Q: The target is a DUF148 domain-containing protein from an unclassified Bacillus.

Target sequence: MRLAAGTIALMLLLPAAAAANTMIQSPPQEQGTEAHEGKMESQGKHRMPFEVKEVELQSWAEKYTPEKAEEWKTVLAERKQLHDKWMSPEMAPKREAFEKERQAKIEEIKALRQQFEEGKLTREEFLKRAHEKMQPNGATTMKGHAVYPRLHAAVEKGDTKEAGLLLNKLLAFYKSHNERLADRMK

Starting minibinder: DVAYFNKQLDRALDNPNYKRMQRLYEEVSDYLKKAKAKGSITEEEIADLAEILSVLDLLLDDFEDDDFSQ

The two are predicted to dock like this:
């Protein structure tokens, strides 16, 4: 019958065959990167995601949480100001140090992943150690990247209540992010 | 397919890019949702995909500030 296996096999075949070929010549994920925003709007969430996210977030804030639209404008403007300062030549040594630390963390994740693939770690041990490396205080919070796809889905369904709730979560996230970025520059 | 997504994760770890990692996160999430709804996926495959999502989640959180890269 049309049991999901048949459907998934079609999806898997497309990703395996076409995606391997597509991945290799890769429709190139982000072909518009050099085209001055190239408007990969059909894939805007893939190209410079925050640039597209800012426009969408402001529009959605005005529609689904209008009482917070001015606060959104302020928080997003602050995020842009902080990021512009972070990218300034003055911050280059701190950016360099931050990037080296990031690279070291990624190498540790790769090493842990290899140990898991070799059978030296269980999946649970691998994930625990990876979390400890990336989040040493063990805090687990709703992250912007995890909320954004749910917000997109709520908007597509016209679920106004869910969209408003998710926008409130994102607003709190961006406020926290602005504090962390400001602290990083000190 | 799990093997495909694991390869994509390996590539992301070798050359991290926020936009690419976000796209992969969404692709894996969407695939997992559809496969579970159709009942065409094993518990081991679910665990493998959830692991990929967990790693991407950690990476994306660390790279969140790179969204403002020009």
């Amino acid at each position: 019958m049309r049991l999901a296996a048949g459907t998934i096999a079609l999806m898997l075949l497309l990703p395996a065959a076409a995606a391997a070929n597509t991945m290799i010549q890769s429709p190139p994920q982000e072909q518009g990167t050099e085209a001055h925003e190239g408007k990969m709007e059909s894939q805007g969430k893939h190209r410079m995601p925050f640039e597209v996210k800012e426009v969408e977030l402001q529009s959605w804030a005005e529609k689904y949480t209008p009482e917070k639209a001015e606060e959104w404008k302020t928080v997003l403007a602050e995020r842009k100001q902080l990021h512009d300062k972070w990218m300034s030549p003055e911050m280059a040594p701190k950016r360099e140090a931050f990037e080296k630390e990031r690279q070291a963390k990624i190498e540790e994740i790769k090493a842990l992943r290899q140990q898991f693939e070799e059978g030296k770690l269980t999946r649970e041990e691998f994930l625990k150690r990876a979390h400890e490396k990336m989040q040493p205080n063990g805090a687990t919070t709703m992250k912007g990247h995890a909320v954004y796809p749910r917000l997109h889905a709520a908007v597509e369904k016209g679920d106004t209540k869910e969209a408003g709730l998710l926008l409130n979560k994102l607003l709190a996230f961006y406020k926290s992010h602005n504090e962390r970025l400001a602290d990083r520059m000190k | 397919d799990v093997a495909y997504f694991n390869k994509q994760l390996d590539r992301a770890l070798d050359n991290p890019n926020y936009k690419r990692m976000q796209r992969l996160y969404e692709e894996v999430s969407d695939y997992l949702k559809k496969a579970k709804a159709k009942g065409s996926i094993t518990e081991e495959e679910i665990a493998d995909l959830a692991e990929i999502l967990s790693v991407l989640d950690l990476l994306l959180d660390d790279f969140e500030d790179d969204d403002f890269s020009q």

A: All structures and binding effects here are computed, and none is measured.

Q: Tell me whether the design with K19R, E26F, D30S and D67F is predicted to gain or lose affinity.

A: It gains predicted affinity and becomes the parent sequence. In the binder's third helix, F67 trades a salt bridge with target K53 for packing against target H83 and L181. In the second helix, F26 settles against target F50, R19 pairs with target E51, and S30 makes little contact. Burying aromatic rings plausibly helps, but the pose shifts and no single replacement can take the credit.

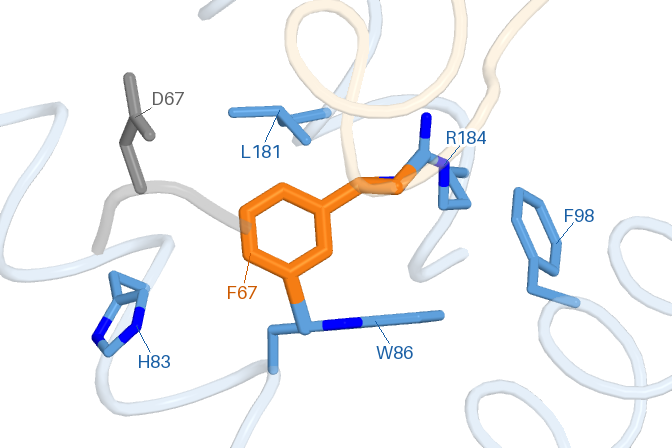
D67F with the old binder overlaid on the new pose, showing the old side chain in gray, the new in orange and target residues, including H83 and L181, in blue. Here and below, any dashes link polar atoms that lie close in one sampled model; the text follows the consensus of the predictions, so the two can differ.

Q: Will L13N let the binder engage the target more strongly in the model?

A: No, far less strongly. In the first helix, asparagine still lies against target I106 and K110, as leucine does. A polar amide probably suits isoleucine and the hydrocarbon stem of lysine poorly, and asparagine is also a weaker helix former.

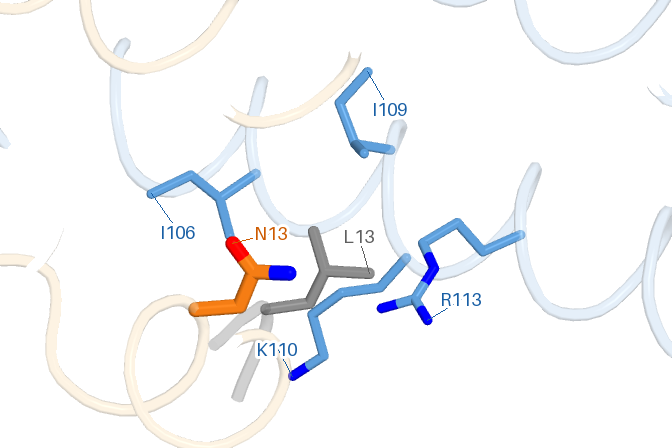
L13N with target I106, I109, K110 and R113.

Q: Is E27K likely to strengthen binding?

A: No, it is predicted to be neutral, so the parent sequence stays. The second-helix glutamate only grazes target E34 and the lysine finds no lasting partner, so charge here seems to matter little.

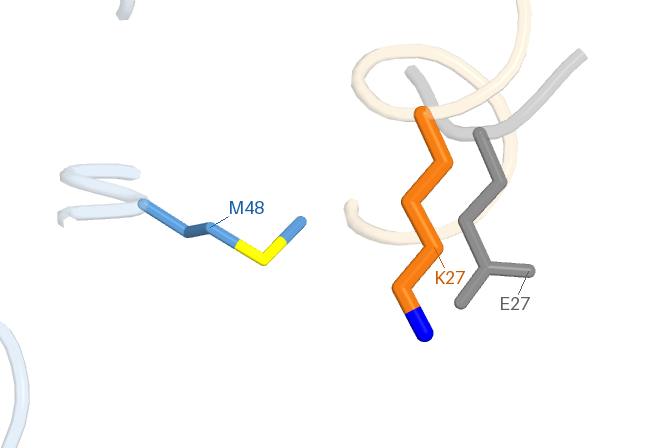
E27K with target M48.

Q: Tighter or looser predicted binding after Q22M?

A: Tighter, and M22 is carried forward. This second-helix residue keeps its contact with target F50 and now also reaches target H145. Flexible, nonpolar methionine probably fits these rings better than an amide does. As the pose shifts, binder E64 gains a hydrogen bond to target H177 and a salt bridge to target R180, while salt bridges to target K143 disappear.

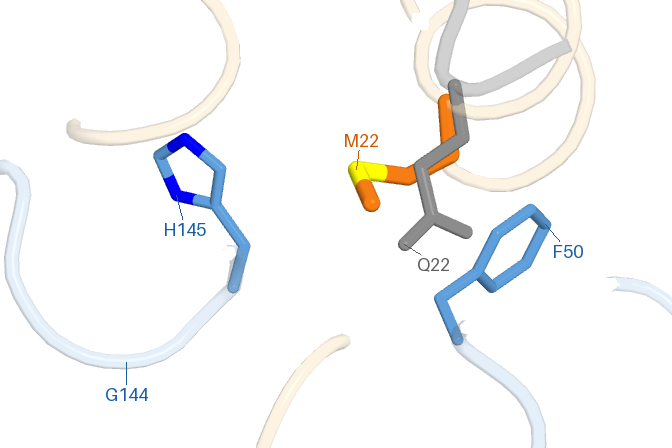
Q22M with target F50, G144 and H145.

Q: Tell me whether the Q70F variant gains or loses affinity in the prediction.

A: It loses predicted affinity. The terminal glutamine hydrogen-bonds to the backbone of target F50 and rests on target Y148. Phenylalanine gives up that bond to lie across target F50, E51, V52 and Y148. Meanwhile, binder F67 leaves target G144 and H145, and binder E64 loses its hydrogen bond to target H177. The added packing apparently cannot repay these losses.

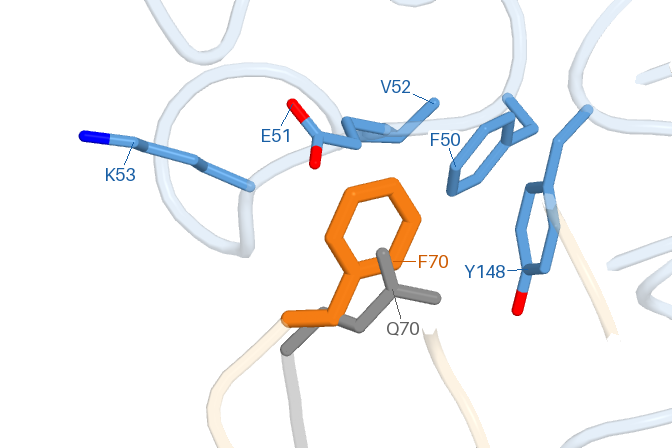
Q70F with target F50, E51, V52 and Y148.

Q: Are K34E, E51S and D62L expected to let the binder engage the target more strongly?

A: Yes, more strongly in the model, and all three enter the parent sequence. In the third helix, L62 gives up salt bridges with target R102 and K105 but packs against them and target M134, probably exploiting their long nonpolar stems. S51 gives up salt bridges with target R113 and R123 and sits against target R123 and L127, while binder E44 takes up pairing with that arginine. Binder position 34 has no stable contact either way, and binder S30 gains a hydrogen bond to target N21. The individual contributions are unresolved.

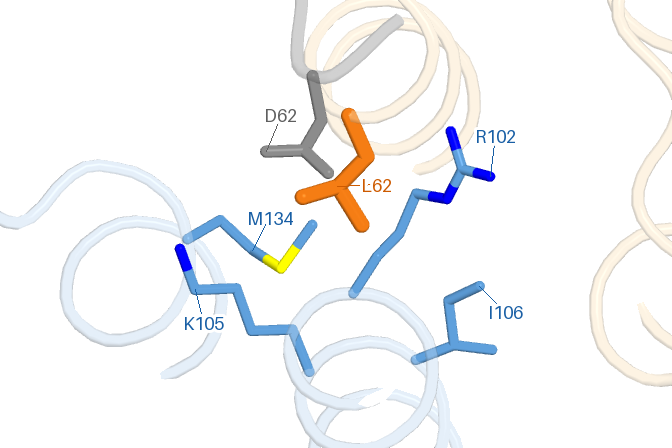
D62L with target R102, K105, I106 and M134.

Q: Is L53V likely to strengthen binding?

A: No, probably neutral by the prediction, and it is not kept. Neither side chain holds a target contact from this third-helix position. Binder S30 loses its hydrogen bond to target N21 without evident cost.

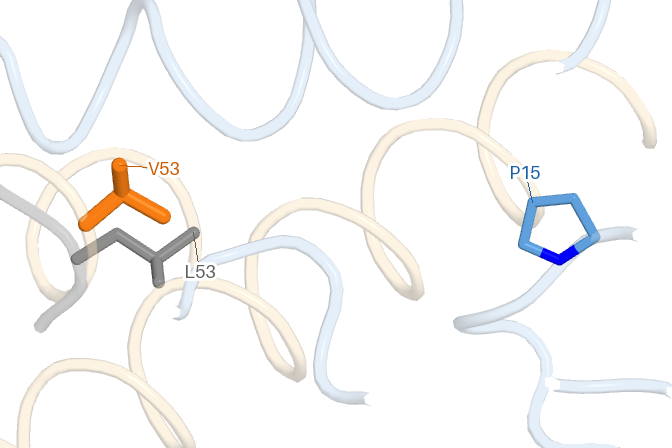
L53V with target P15.

Q: Tighter or looser modelled binding after R23L, L58F and F68Y?

A: Neither, really, so the parent sequence stands. Binder L23 reaches target F50, where arginine only brushes target M48. Binder F58 keeps target M134 but swaps A130 and H131 for K105, I109 and K133. Binder Y68 retains packing on target F173, Y174 and H177, and its backbone hydrogen-bonds to target R79. These exchanges seem to balance.

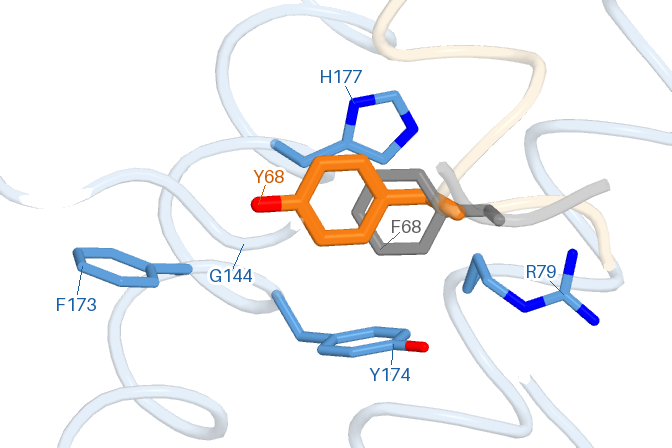
F68Y with target R79, F173, Y174 and H177.

Q: Tell me whether the design with D57E, L62T, F63Y and F67R is predicted to gain or lose affinity.

A: It loses a great deal of predicted affinity. In the parent sequence, F67 nestles among target V52, G144, H145, Y148, F173 and Y174, whereas arginine abandons them and merely grazes target R79. Binder E57 loses the hydrogen bond to target H145, T62 loses target M134, and Y63 loses target I106. Emptying the aromatic pocket is a plausible cause, though it is not tested alone.

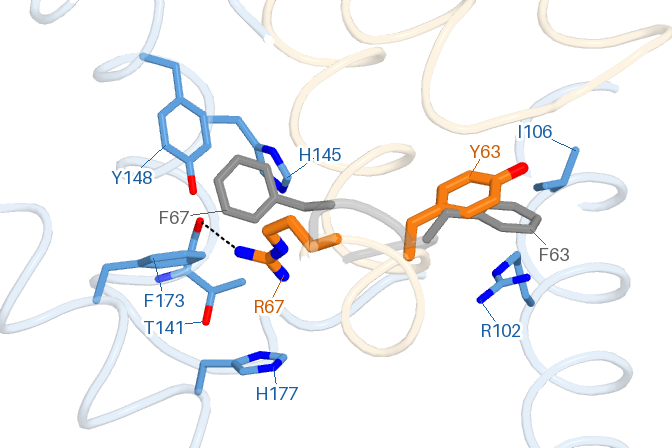
F67R and F63Y with target R102, I106, Y148 and F173.

Q: Will S30T, A47Y, L58Q and L62Q let the binder engage the target more strongly in the model?

A: No, much less strongly. Binder Q58 keeps target A130 but loses H131 and M134, and binder Q62 also leaves that methionine. Binder T30 drops the hydrogen bond to target N21, while Y47 rests on target R123 as alanine does. Stripping nonpolar cover from target M134 may be the main cost.

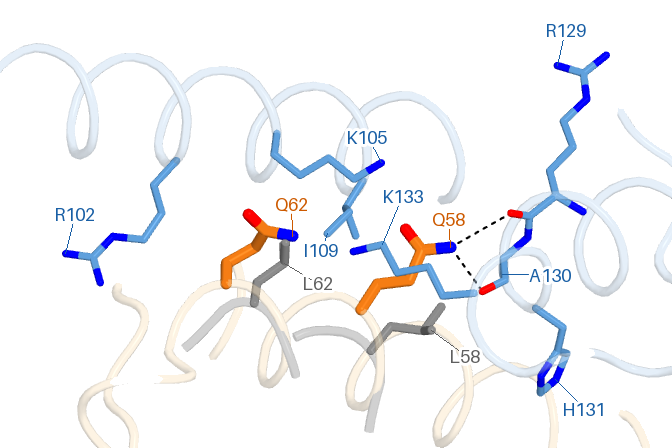
L58Q and L62Q with target R102, K105, A130 and H131.

Q: Are F26K, S30D and K33S likely to strengthen binding?

A: No, the predicted effect is about neutral, and they are not kept. Binder F26 packs against target A20, I24, F50 and P149, while lysine only skims A20. Binder D30 loses the hydrogen bond to target N21, and S33 loses a faint contact with it. The contacts do not explain why so much lost packing costs so little.

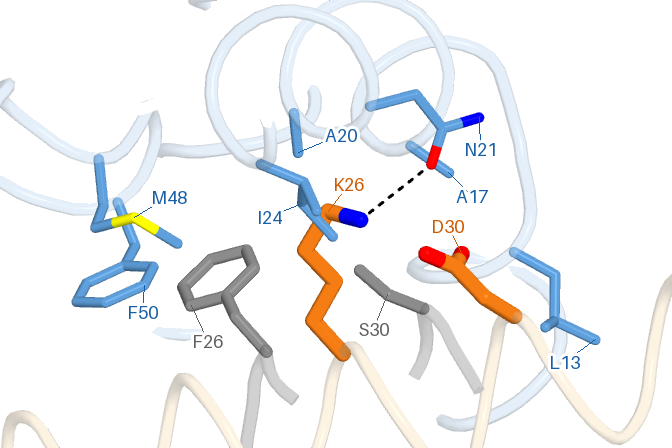
F26K and S30D with target A20, N21, I24 and F50.

Q: Tighter or looser predicted binding after D14E, V55T, L58K and D61F?

A: Neither, so the parent sequence is unchanged. Binder E14 preserves the salt bridge to target K110. Binder K58 keeps leucine's contacts with target A130, H131 and M134, presumably through its hydrocarbon stem. Binder T55 largely withdraws from target F126, while F61 moves from target K143 to M134, N137, A139 and R180. Gains may offset losses.

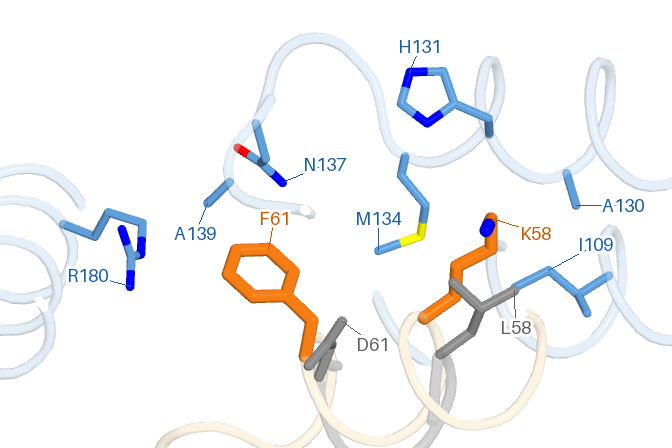
L58K and D61F with target A130, H131, M134 and R180.

Q: Tell me whether the L58I variant gains or loses affinity in the prediction.

A: Neither; predicted affinity is essentially unchanged, and leucine stays. Isoleucine covers the same target residues, A130, H131 and M134, suggesting that the exact shape matters little here.

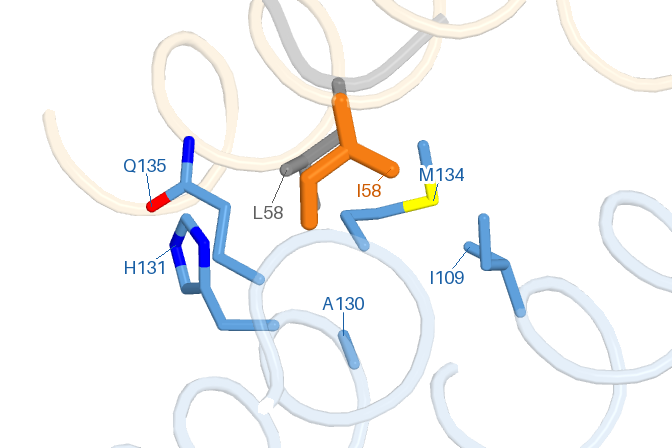
L58I with target A130, H131 and M134.

Q: Are L13I, F26R, D57N and L62V expected to let the binder engage the target more strongly?

A: No, less strongly in the model. Binder R26 trades the ring's packing for a salt bridge to target E30, and binder R19 and M22 lose target E51 and F50, respectively. Binder N57 still hydrogen-bonds to target H145, while I13 and V62 keep their contacts and add target R113 and I106, respectively. The loosened second helix may matter, as may the lower helix preference of isoleucine and valine.

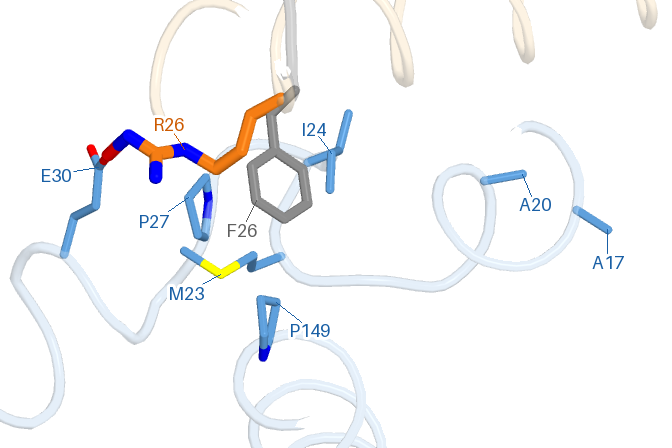
F26R with target A20, I24, E30 and P149.

Q: Are L9S, F26V and E64D likely to strengthen binding?

A: No, they are predicted to weaken it greatly. Binder S9 leaves target R113, and the first helix also loses its salt bridge to target K110. Binder V26 has no lasting contact. The shorter D64 keeps the salt bridge to target R180 but loses F173 and H177. Since an earlier design tolerates losing F26, the other replacements may account for much of the drop.

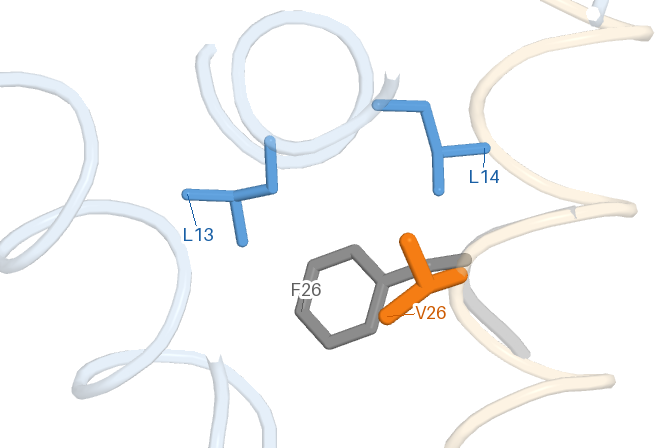
F26V near target L13 and L14, with the old binder overlaid on the new pose.

Q: Which design is best overall?

A: The parent sequence carrying K19R, Q22M, E26F, D30S, K34E, E51S, D62L and D67F. It is predicted to bind far better than the starting design, with a confidently modelled interface.

Final sequence: DVAYFNKQLDRALDNPNYRRMMRLYFEVSSYLKEAKAKGSITEEEIADLASILSVLDLLLDLFEDDFFSQ

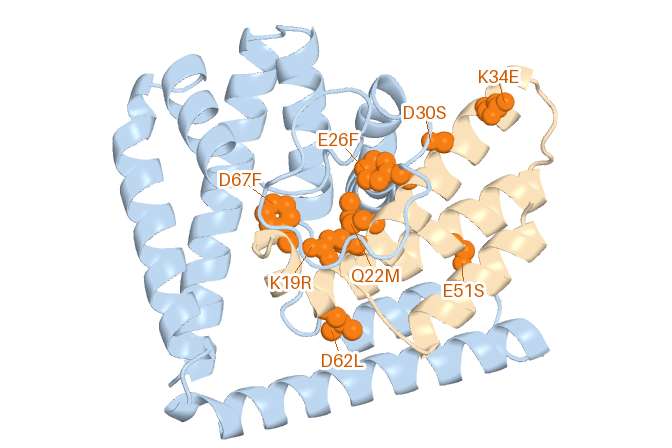
The final complex, with the target pale blue, the binder pale orange and side chains that differ from the start as orange spheres.

Q: What does this target want from a binder?

A: The predictions favor nonpolar packing bordered by charge pairs. The clearest single-position evidence supports the binder's leucine at 13, against target K110, and methionine at 22, against target F50 and H145.

Combined replacements and modelled contacts suggest aromatic rings at binder positions 67 and 68 beside target F173 and Y174, phenylalanine at 63 near target I106, and leucines at 9 and 62 along the stems of basic target side chains. Binder position 58 accepts several side chains that reach target M134, while F26 packs widely but can be spared in at least one design. Acidic binder residues at 10, 14, 48, 64 and 65 pair with target R113, K110, R123, R180 and R184, respectively.

The predictions disfavor asparagine at binder position 13 and phenylalanine at 70. Less certainly, they warn against polar replacements at 9, 62 and 67, and against shortening E64.